The starting design was an antibody Fv set against a bacterial 4Fe-4S dicluster domain-containing protein. Its heavy (HC) and light (LC) variable domains are each numbered sequentially here.

Target: MAAFKERPTDLQNHDYPKITIFSDWCKRCGICVAFCPKKVLAMDQDRKVYVQSRENCIACHMCELRCPDFAINVEEGRTISATGEKGA

Starting design: VH: EVQLVESGGGLVQPGGSLRLSCAASGFTLSYYIMHWVRQAPGKGLEWVARILPQKGRSRYADSVKGRFTISADTSKNTAYLQMNSLRAEDTAVYYCAREPTRGGSYYPEIVYWGQGTLVTVSS VL: DIQMTQSPSSLSASVGDRVTITCRASQDLSFGGLNHVAWYQQKPGKAPKLLIYWADKLQSGVPSRFSGSGSGTDFTLTISSLQPEDFATYYCQQSVGVEWTFGQGTKVEIK

Predicted complex (target, then binder):
Amino acid sequence: MAAFKERPTDLQNHDYPKITIFSDWCKRCGICVAFCPKKVLAMDQDRKVYVQSRENCIACHMCELRCPDFAINVEEGRTISATGEKGA
Amino acid sequence: EVQLVESGGGLVQPGGSLRLSCAASGFTLSYYIMHWVRQAPGKGLEWVARILPQKGRSRYADSVKGRFTISADTSKNTAYLQMNSLRAEDTAVYYCAREPTRGGSYYPEIVYWGQGTLVTVSS
Amino acid sequence: DIQMTQSPSSLSASVGDRVTITCRASQDLSFGGLNHVAWYQQKPGKAPKLLIYWADKLQSGVPSRFSGSGSGTDFTLTISSLQPEDFATYYCQQSVGVEWTFGQGTKVEIK
């Protein structure tokens, strides 16, 4: 990464899926963290869910489907396959 | 106090339709996840569906997906279960139920239950 | 979906007995430091009543003679000293899957 010409801000663009967590609805069960196949999600010491590795998200929507509280959304990224960047 | 009152059960022929109502009092329905759970006579409990009325999002058991629709009318503080293409195996007492809290602090378990309404699907 | 298998299907016991009911899940239910199992009591003609959540947490208003334990796939409900009002059917339930499922129930009857 540091050897590339690309800027760090390229990692925050819309090419990656957007993951939104509605903490006011989340009852902190940890299911989404446990079932994320790419370990995109984690819990802090207060059991609040956060995105730790957005770049690893494959937009499988498993976290949305499994969330008993409807507290997480995943929006597809744009043209991710066209950029072809694999991993971080 | 939280109260849930189901209505709309009855006898219906296979292939028919029925809409169950769950009138809520003592809380604002919009903010709580609501469930339908059913129990066939002499059998165990079966989860049917859940909804978060504020977001309009719902999930269904595979056995009812495509045939049943859970919904809510927040102006009437009432949840509904629309049941279409009914089958004999849908015969059950249907309970509406609520989770104990809004989000932000606790558990998704089912604490508040109505007394149930009987649906009989028979030729 | 996740199957929940209870044992025994029924049992007969006397007031004062220690009663143990087991529940086995077809998949691991221990995630995020929690065991995603609840236990319910149901009396004939009545709605279920929550007893235990997260496998071992006692619901408010439930007598302390009820306790839960277990992790992974194996879970237990214990009534330390059975009372007359405890004759009922008991269900375990998982909340890991999209489809929530219950065990088939364990009927506790007076001997």
């Amino acid at each position: 990464m540091a050897a590339f010409k690309e800027r760090p801000t390229d990692l925050q663009n819309h090419d990656y899926p957007k993951i939104t967590i509605f903490s006011d609805w989340c009852k902190r069960c940890g299911i989404c963290v446990a079932f994320c196949p790419k370990k995109v999600l984690a819990m802090d010491q207060d059991r609040k869910v956060y995105v730790q590795s957005r770049e690893n998200c494959i937009a499988c929507h498993m976290c949305e489907l499994r969330c008993p509280d409807f507290a997480i959304n995943v929006e597809e990224g744009r043209t991710i396959s066209a950029t072809g960047e694999k991993g971080a | 106090e939280v109260q849930l009152v189901e209505s709309g059960g009855g006898l219906v022929q296979p292939g028919g339709s029925l809409r169950l109502s769950c009138a809520a009092s003592g809380f604002t329905l919009s903010y709580y996840i609501m469930h339908w759970v059913r129990q066939a006579p002499g059998k165990g409990l079966e989860w049917v569906a859940r909804i978060l009325p504020q977001k309009g999002r719902s999930r269904y058991a595979d056995s009812v997906k495509g045939r049943f629709t859970i919904s809510a009318d927040t102006s009437k503080n009432t949840a509904y279960l629309q049941m279409n293409s009914l089958r004999a195996e849908d015969t059950a007492v249907y309970y509406c139920a609520r989770e104990p809290t809004r989000g932000g602090s606790y558990y998704p378990e089912i604490v508040y239950w109505g007394q149930g309404t009987l649906v009989t699907v028979s030729s | 979906d996740i199957q929940m298998t209870q044992s025994p299907s029924s049992l007969s016991a006397s007031v004062g007995d220690r009663v143990t009911i087991t529940c086995r899940a077809s998949q691991d239910l221990s995630f995020g430091g929690l065991n995603h199992v609840a236990w319910y009591q149901q009396k004939p003609g009545k709605a279920p009543k929550l007893l235990i959540y997260w496998a071992d947490k006692l619901q408010s208003g439930v007598p302390s003679r009820f306790s839960g334990s277990g992790s992974g796939t194996d879970f237990t409900l214990t009534i330390s000293s059975l009372q007359p009002e405890d004759f009922a059917t008991y269900y375990c339930q998982q909340s890991v899957g999209v489809e929530w499922t219950f065990g088939q129930g364990t009927k506790v009857e007076i001997k």

All structures and binding outcomes below were computed, not measured. In the starting model, the HC covered the target's loops. HC I33, R50, L52, R57 and R59 gathered around target F70, while HC L52, Q54 and K55 lay against target W25, and HC E99 formed a salt bridge with target K27. The LC met the neighboring helices, with LC F31 against target A34 and F35, and LC V98 against target L65 and R66. Each mutant was made from, and compared with, the best design so far, called the incumbent.

## Mutant 1: HC G104W

Relative to the starting design, HC G104W was predicted to bind better. The glycine, in CDR-H3, had made a backbone-to-backbone hydrogen bond with target C26. Tryptophan instead bonded through its backbone to target R28 and also rested against that residue. An indole ring offers a broad surface to an arginine side chain, which may explain the gain. This mutant became the incumbent.

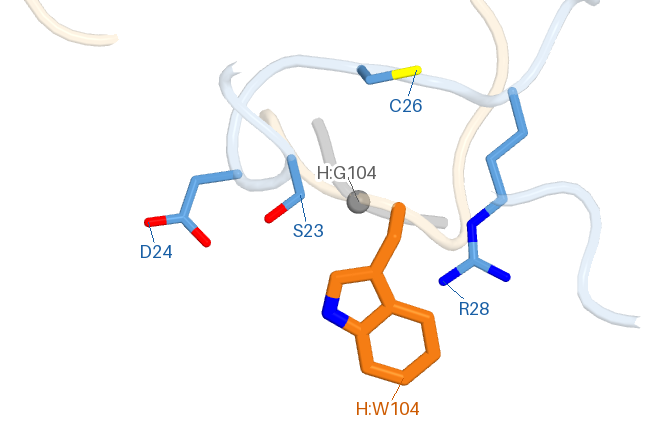
HC G104W near target D24, C26 and R28, with the old side chain in gray, the new one in orange and target residues in blue. Dashes in these pictures mark polar contacts in a single prediction; some don't hold up in repeat predictions, and the text doesn't count them.

## Mutant 2: HC G103R

With HC G103R included, the binder was expected to underperform the incumbent. The backbone of this CDR-H3 glycine had been hydrogen-bonded to that of target D24. Arginine lost the bond and only grazed target D24 and K27, forming no salt bridge with the aspartate. The loop may have needed glycine's small size or flexibility to approach closely. Glycine was retained.

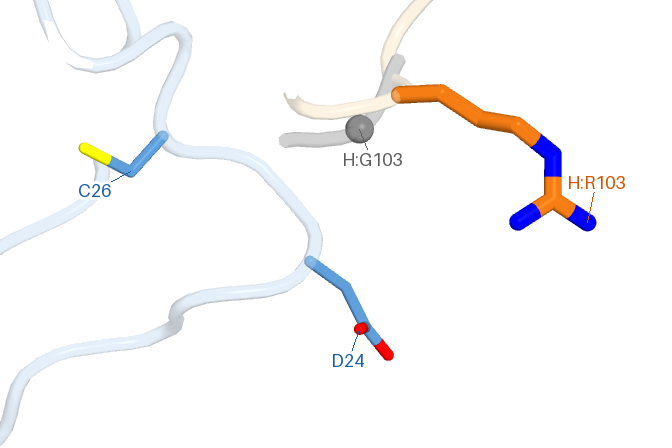
HC G103R beside target D24 and C26.

## Mutant 3: HC Y31S

Against the target, HC Y31S made for an essentially unchanged binder in the prediction. The tyrosine, in CDR-H1, had only brushed target W25, and serine made no lasting contact. The aromatic ring evidently contributed little from the edge of the site, and the incumbent stood.

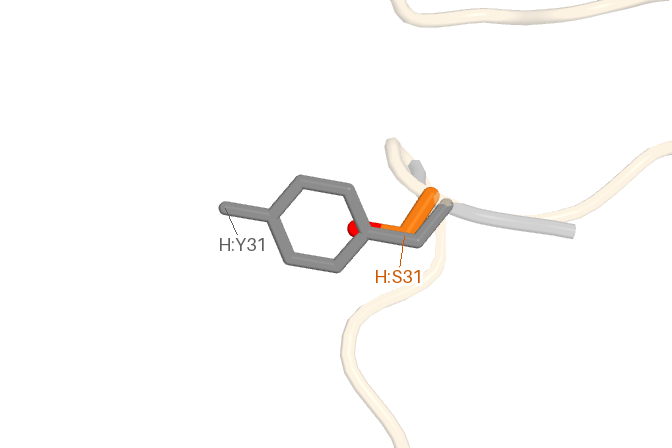
HC Y31S, with no target residue close enough to be drawn.

## Mutant 4: HC S58E

When HC S58E was introduced, predicted binding declined steeply. The serine, in CDR-H2, had been in marginal contact with target F70, and the mutant could not be placed reliably on the target, leaving no new contacts to interpret. A longer, acidic side chain might have disturbed the flanking HC R57 and R59, but that is conjecture. The mutation was discarded.

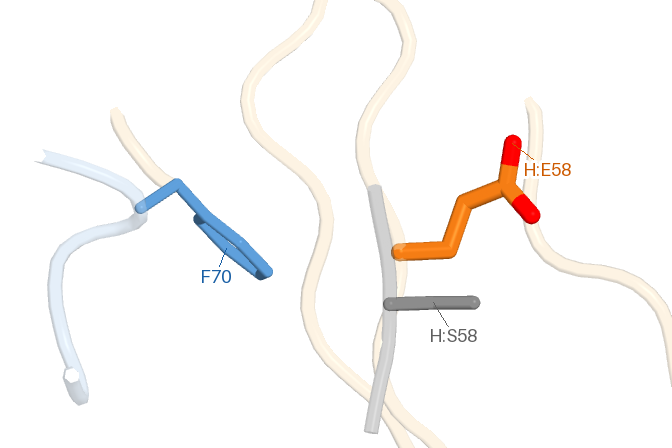
HC S58E next to target F70.

## Mutant 5: HC K55L

Relative to the incumbent, HC K55L was predicted to bind about the same. The CDR-H2 lysine had lain against target F22 and W25, whereas leucine merely skimmed target W25 and F70. Neither the charge nor the closer packing seemed to matter much, and lysine stayed.

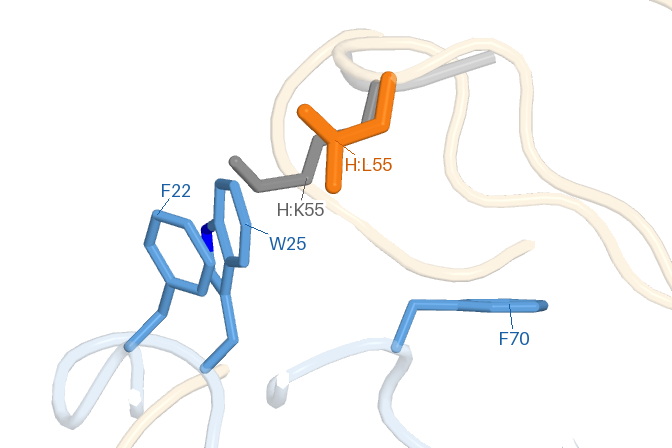
HC K55L among target F22, W25 and F70.

## Mutant 6: HC L52N

Carrying HC L52N, the binder was expected to outbind the incumbent by a wide margin. Leucine, in CDR-H2, had sat against target W25 and F70. Asparagine preserved that packing and added a hydrogen bond to the backbone of target D69. Nearby, HC I33 gained contact with target W25, and HC Q54 formed a hydrogen bond to it.

Aromatic neighbors might suggest a purely hydrophobic site, but a polar backbone group was also within reach. The small amide probably satisfied it while letting the surrounding residues settle around the tryptophan. The incumbent now carried HC G104W and L52N.

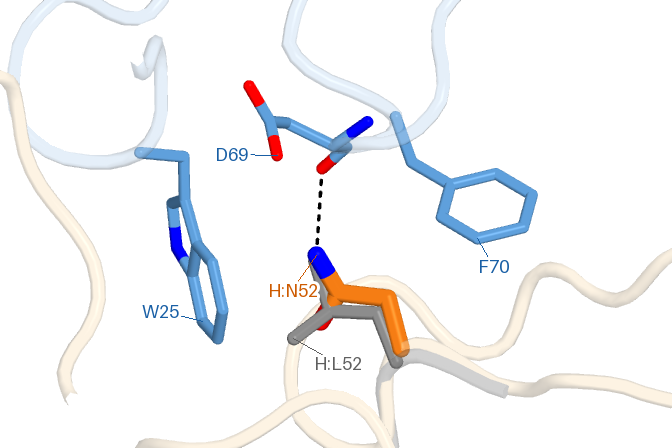
HC L52N with target W25, D69 and F70.

## Mutant 7: HC K55L in the new background

Made in the new incumbent, HC K55L gave a binder of about the same predicted strength. Lysine's packing against target F22 gave way to glancing contacts with target F22, W25 and F70. A salt bridge between HC R102 and target D24 also disappeared, so that bridge seemed dispensable. The mutation was not adopted.

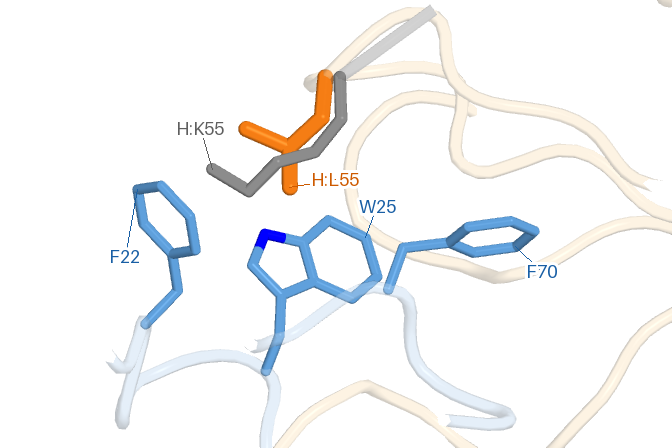
HC K55L in the HC N52 background, near target F22, W25 and F70.

## Mutant 8: HC G103F

On introduction of HC G103F, modelled binding fell sharply. Glycine had lain lightly along target D24, W25, C26 and K27, but phenylalanine kept only a faint contact with D24. The bridge from HC R102 to target D24 was lost too, though that loss had been tolerated in the preceding mutant. More likely, the loop could not accommodate a side chain so near the target. The incumbent was unchanged.

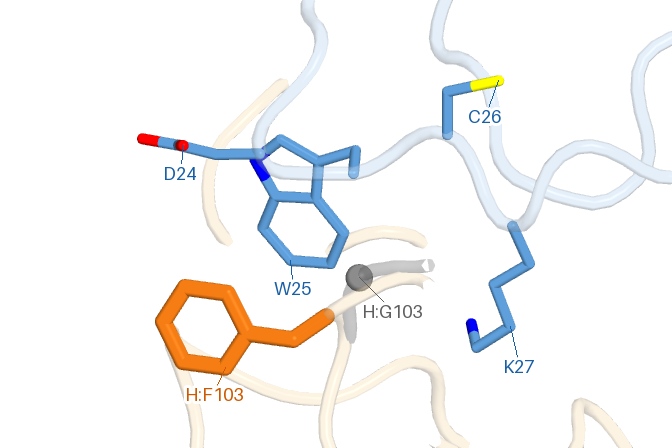
HC G103F alongside target D24, W25, C26 and K27.

## Mutant 9: LC V98Q

Compared with the incumbent, LC V98Q was predicted to bind far worse. The CDR-L3 valine had nestled against target L65 and R66, which glutamine hardly reached, and LC V96 lost its contact with target F35. A compact nonpolar group appeared to suit this helical surface better than a flexible amide, and perhaps steadied the rest of the loop. Valine was kept.

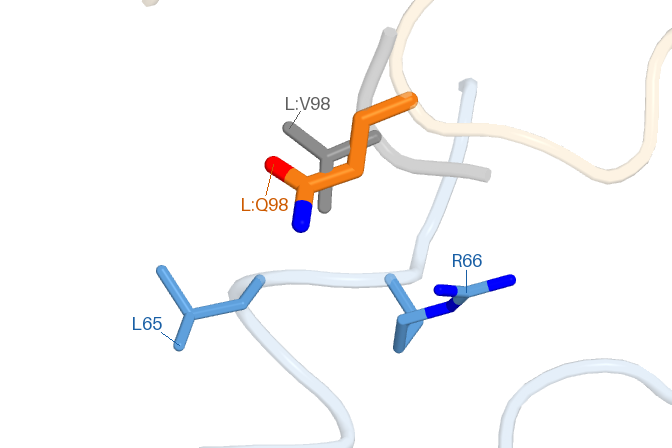
LC V98Q facing target L65 and R66.

## Mutant 10: HC I33M

With HC I33M in place, the binder was expected to fall well short of the incumbent. Both isoleucine and methionine at this CDR-H1 position lay against target W25, D69 and F70, so the contacts did not explain the result. The stiffer, branched isoleucine may simply have fitted the space better. It remained in the design.

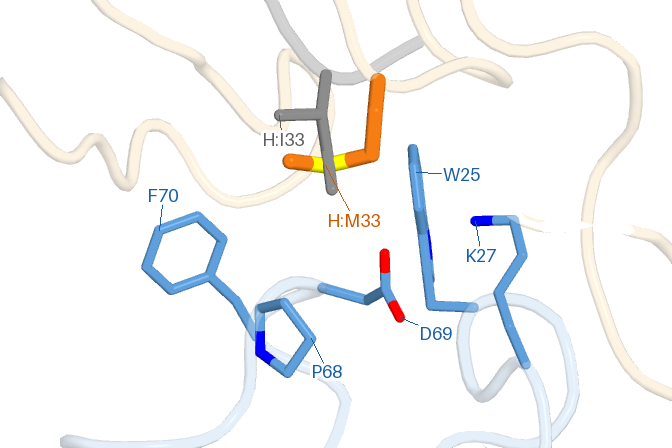
HC I33M near target W25, D69 and F70.

## Mutant 11: HC K55V

HC K55V made for a worse binder in the prediction. Lysine's contact with target F22 vanished, and valine only brushed target F70. Since leucine had been tolerated, loss of charge was an unlikely cause. Valine may have been too short, or its branching next to the backbone may have suited this CDR-H2 turn poorly. The mutant was set aside.

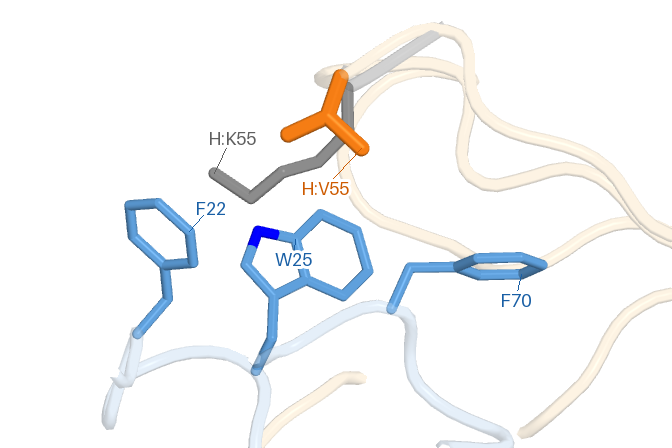
HC K55V with target F22, W25 and F70.

## Mutant 12: HC P100D

When HC P100D entered the incumbent, predicted binding declined. The CDR-H3 proline had been at the fringe of target K27. Aspartate made a hydrogen bond to that lysine through its backbone but formed no salt bridge, and HC R102 lost its bridge to target D24. Proline's rigidity may have been worth more to the loop than the new bond. The incumbent stood.

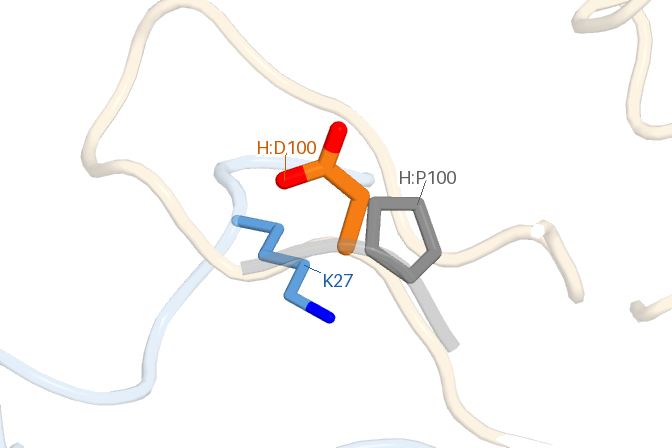
HC P100D beside target K27.

## Mutant 13: HC S105R

Relative to the incumbent, HC S105R was predicted to bind better. Neither serine nor arginine at this CDR-H3 position made a persistent contact with the target. However, HC G103 gained a backbone-to-backbone hydrogen bond with target W25, suggesting that the mutation acted indirectly through the shape of the loop. It joined HC G104W and L52N in the incumbent.

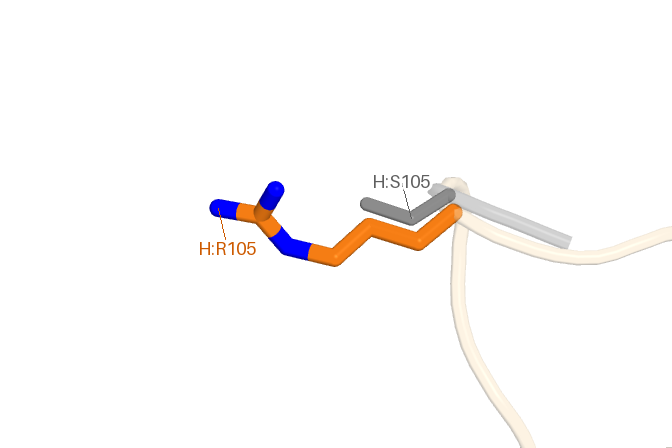
HC S105R, with no target residue near enough to be shown.

## Mutant 14: HC E99R

A binder containing HC E99R was expected to trail the incumbent. The CDR-H3 glutamate had formed a salt bridge with target K27, albeit close to the like charge of target D69. Arginine merely lay against K27, and the surrounding contacts shifted. HC R50 gained packing and a hydrogen bond at target P68, and HC E109 met target K27, but HC G103 lost its bond to target W25 and HC P108 left target K27 and P68. Pairing with the lysine apparently mattered more than avoiding the aspartate, and glutamate was retained.

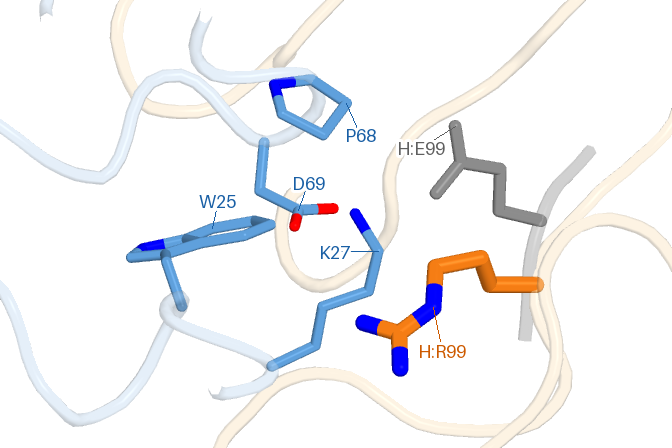
HC E99R near target K27, P68 and D69.

## Mutant 15: HC K55R

Against the target, HC K55R left modelled binding much as it was. Arginine kept lysine's contact with target F22 and added a hydrogen bond to the backbone of target F70, while the bridge from HC R102 to target D24 was lost. The extra bond brought no evident net benefit, so lysine stayed.

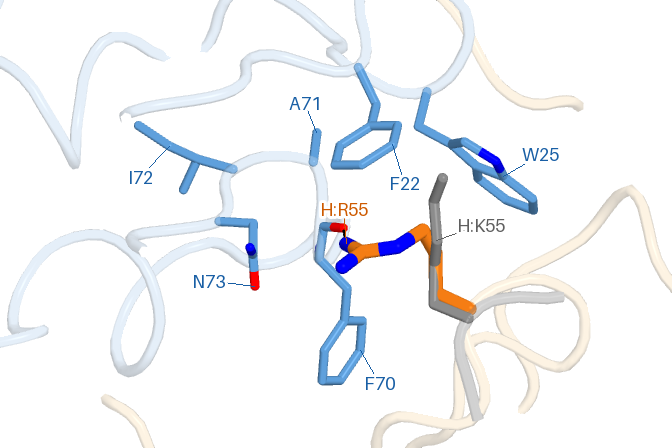
HC K55R with target F22, W25, F70 and N73.

## Mutant 16: HC G103D

Once HC G103D was introduced, predicted binding dropped heavily. Glycine's backbone hydrogen bonds with target D24 and W25 were replaced by a slight touch on target K27. HC R102 swapped its salt bridge from target D24 to D69 and bonded to the backbone of target W25, but came near the positive charge of target K27. HC W104 lost the backbone bond it had by then formed with target C26, and HC P108 lost contact with target K27.

Basic, aromatic and acidic replacements had now all fared worse here, pointing to a need for glycine itself. It was kept.

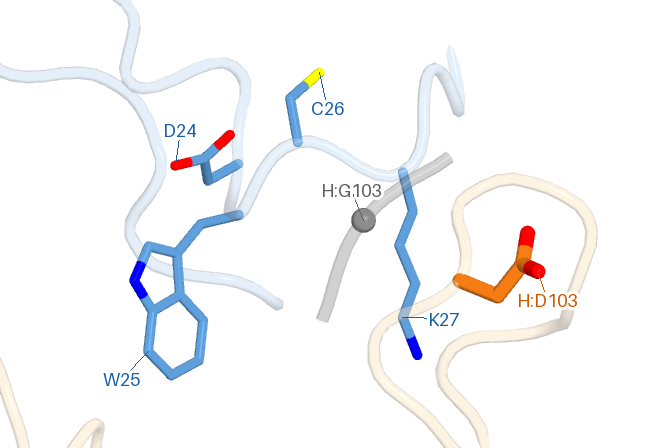
HC G103D along target D24, W25, C26 and K27.

## Mutant 17: HC R57H

Relative to the incumbent, HC R57H was predicted to bind far worse. The CDR-H2 arginine had lain against target F70 while forming a salt bridge with target E64 and a hydrogen bond to target N73. Histidine kept only the F70 contact. Shorter and mostly uncharged, it presumably could not serve the polar partners. The mutation was not carried forward.

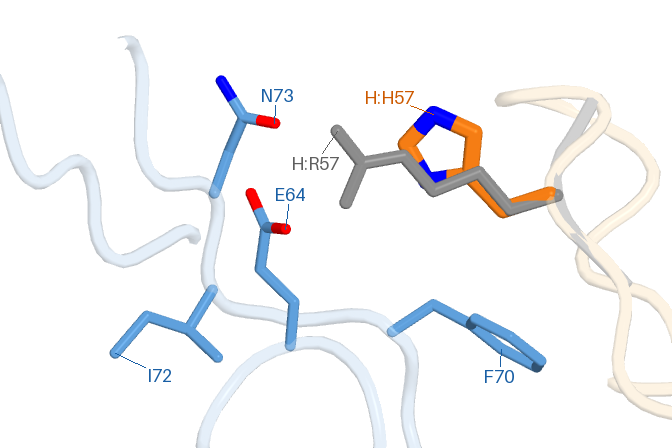
HC R57H among target E64, F70 and N73.

## The final design and its target

The best design was mutant 13, which combined HC L52N, G104W and S105R. It had a confidently modelled interface and was predicted to bind far better than the starting design.

Final design: VH: EVQLVESGGGLVQPGGSLRLSCAASGFTLSYYIMHWVRQAPGKGLEWVARINPQKGRSRYADSVKGRFTISADTSKNTAYLQMNSLRAEDTAVYYCAREPTRGWRYYPEIVYWGQGTLVTVSS VL: DIQMTQSPSSLSASVGDRVTITCRASQDLSFGGLNHVAWYQQKPGKAPKLLIYWADKLQSGVPSRFSGSGSGTDFTLTISSLQPEDFATYYCQQSVGVEWTFGQGTKVEIK

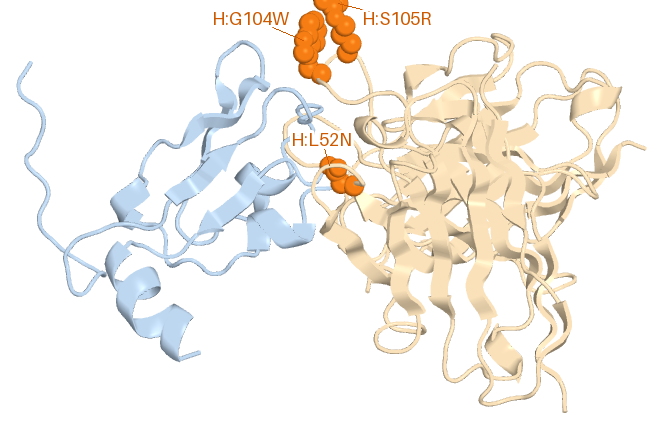
The whole final complex, with the target in pale blue, the binder in pale orange and the side chains that differ from the start as orange spheres.

Around target W25, D69 and F70, the predictions favored close packing combined with well-placed polar groups: branched isoleucine at HC 33, a small amide at HC 52 to reach the D69 backbone, and arginine at HC 57 to extend to target E64 and N73. Along target D24 to R28, they favored a CDR-H3 able to pair backbone with backbone, with glycine at HC 103 and a large aromatic at HC 104 against R28. An acid at HC 99 suited target K27, while proline at HC 100 and arginine at HC 105 seemed to help indirectly. On the helical surface at target L65 and R66, compact, nonpolar valine was preferred at LC 98.

HC 31 tolerated serine, and HC 55 accepted leucine or arginine, though valine cost predicted binding. The other changes to avoid, by these predictions, were a side chain at HC 103, charge reversal at HC 99, an acid at HC 58 or 100, methionine at HC 33, histidine at HC 57 and glutamine at LC 98.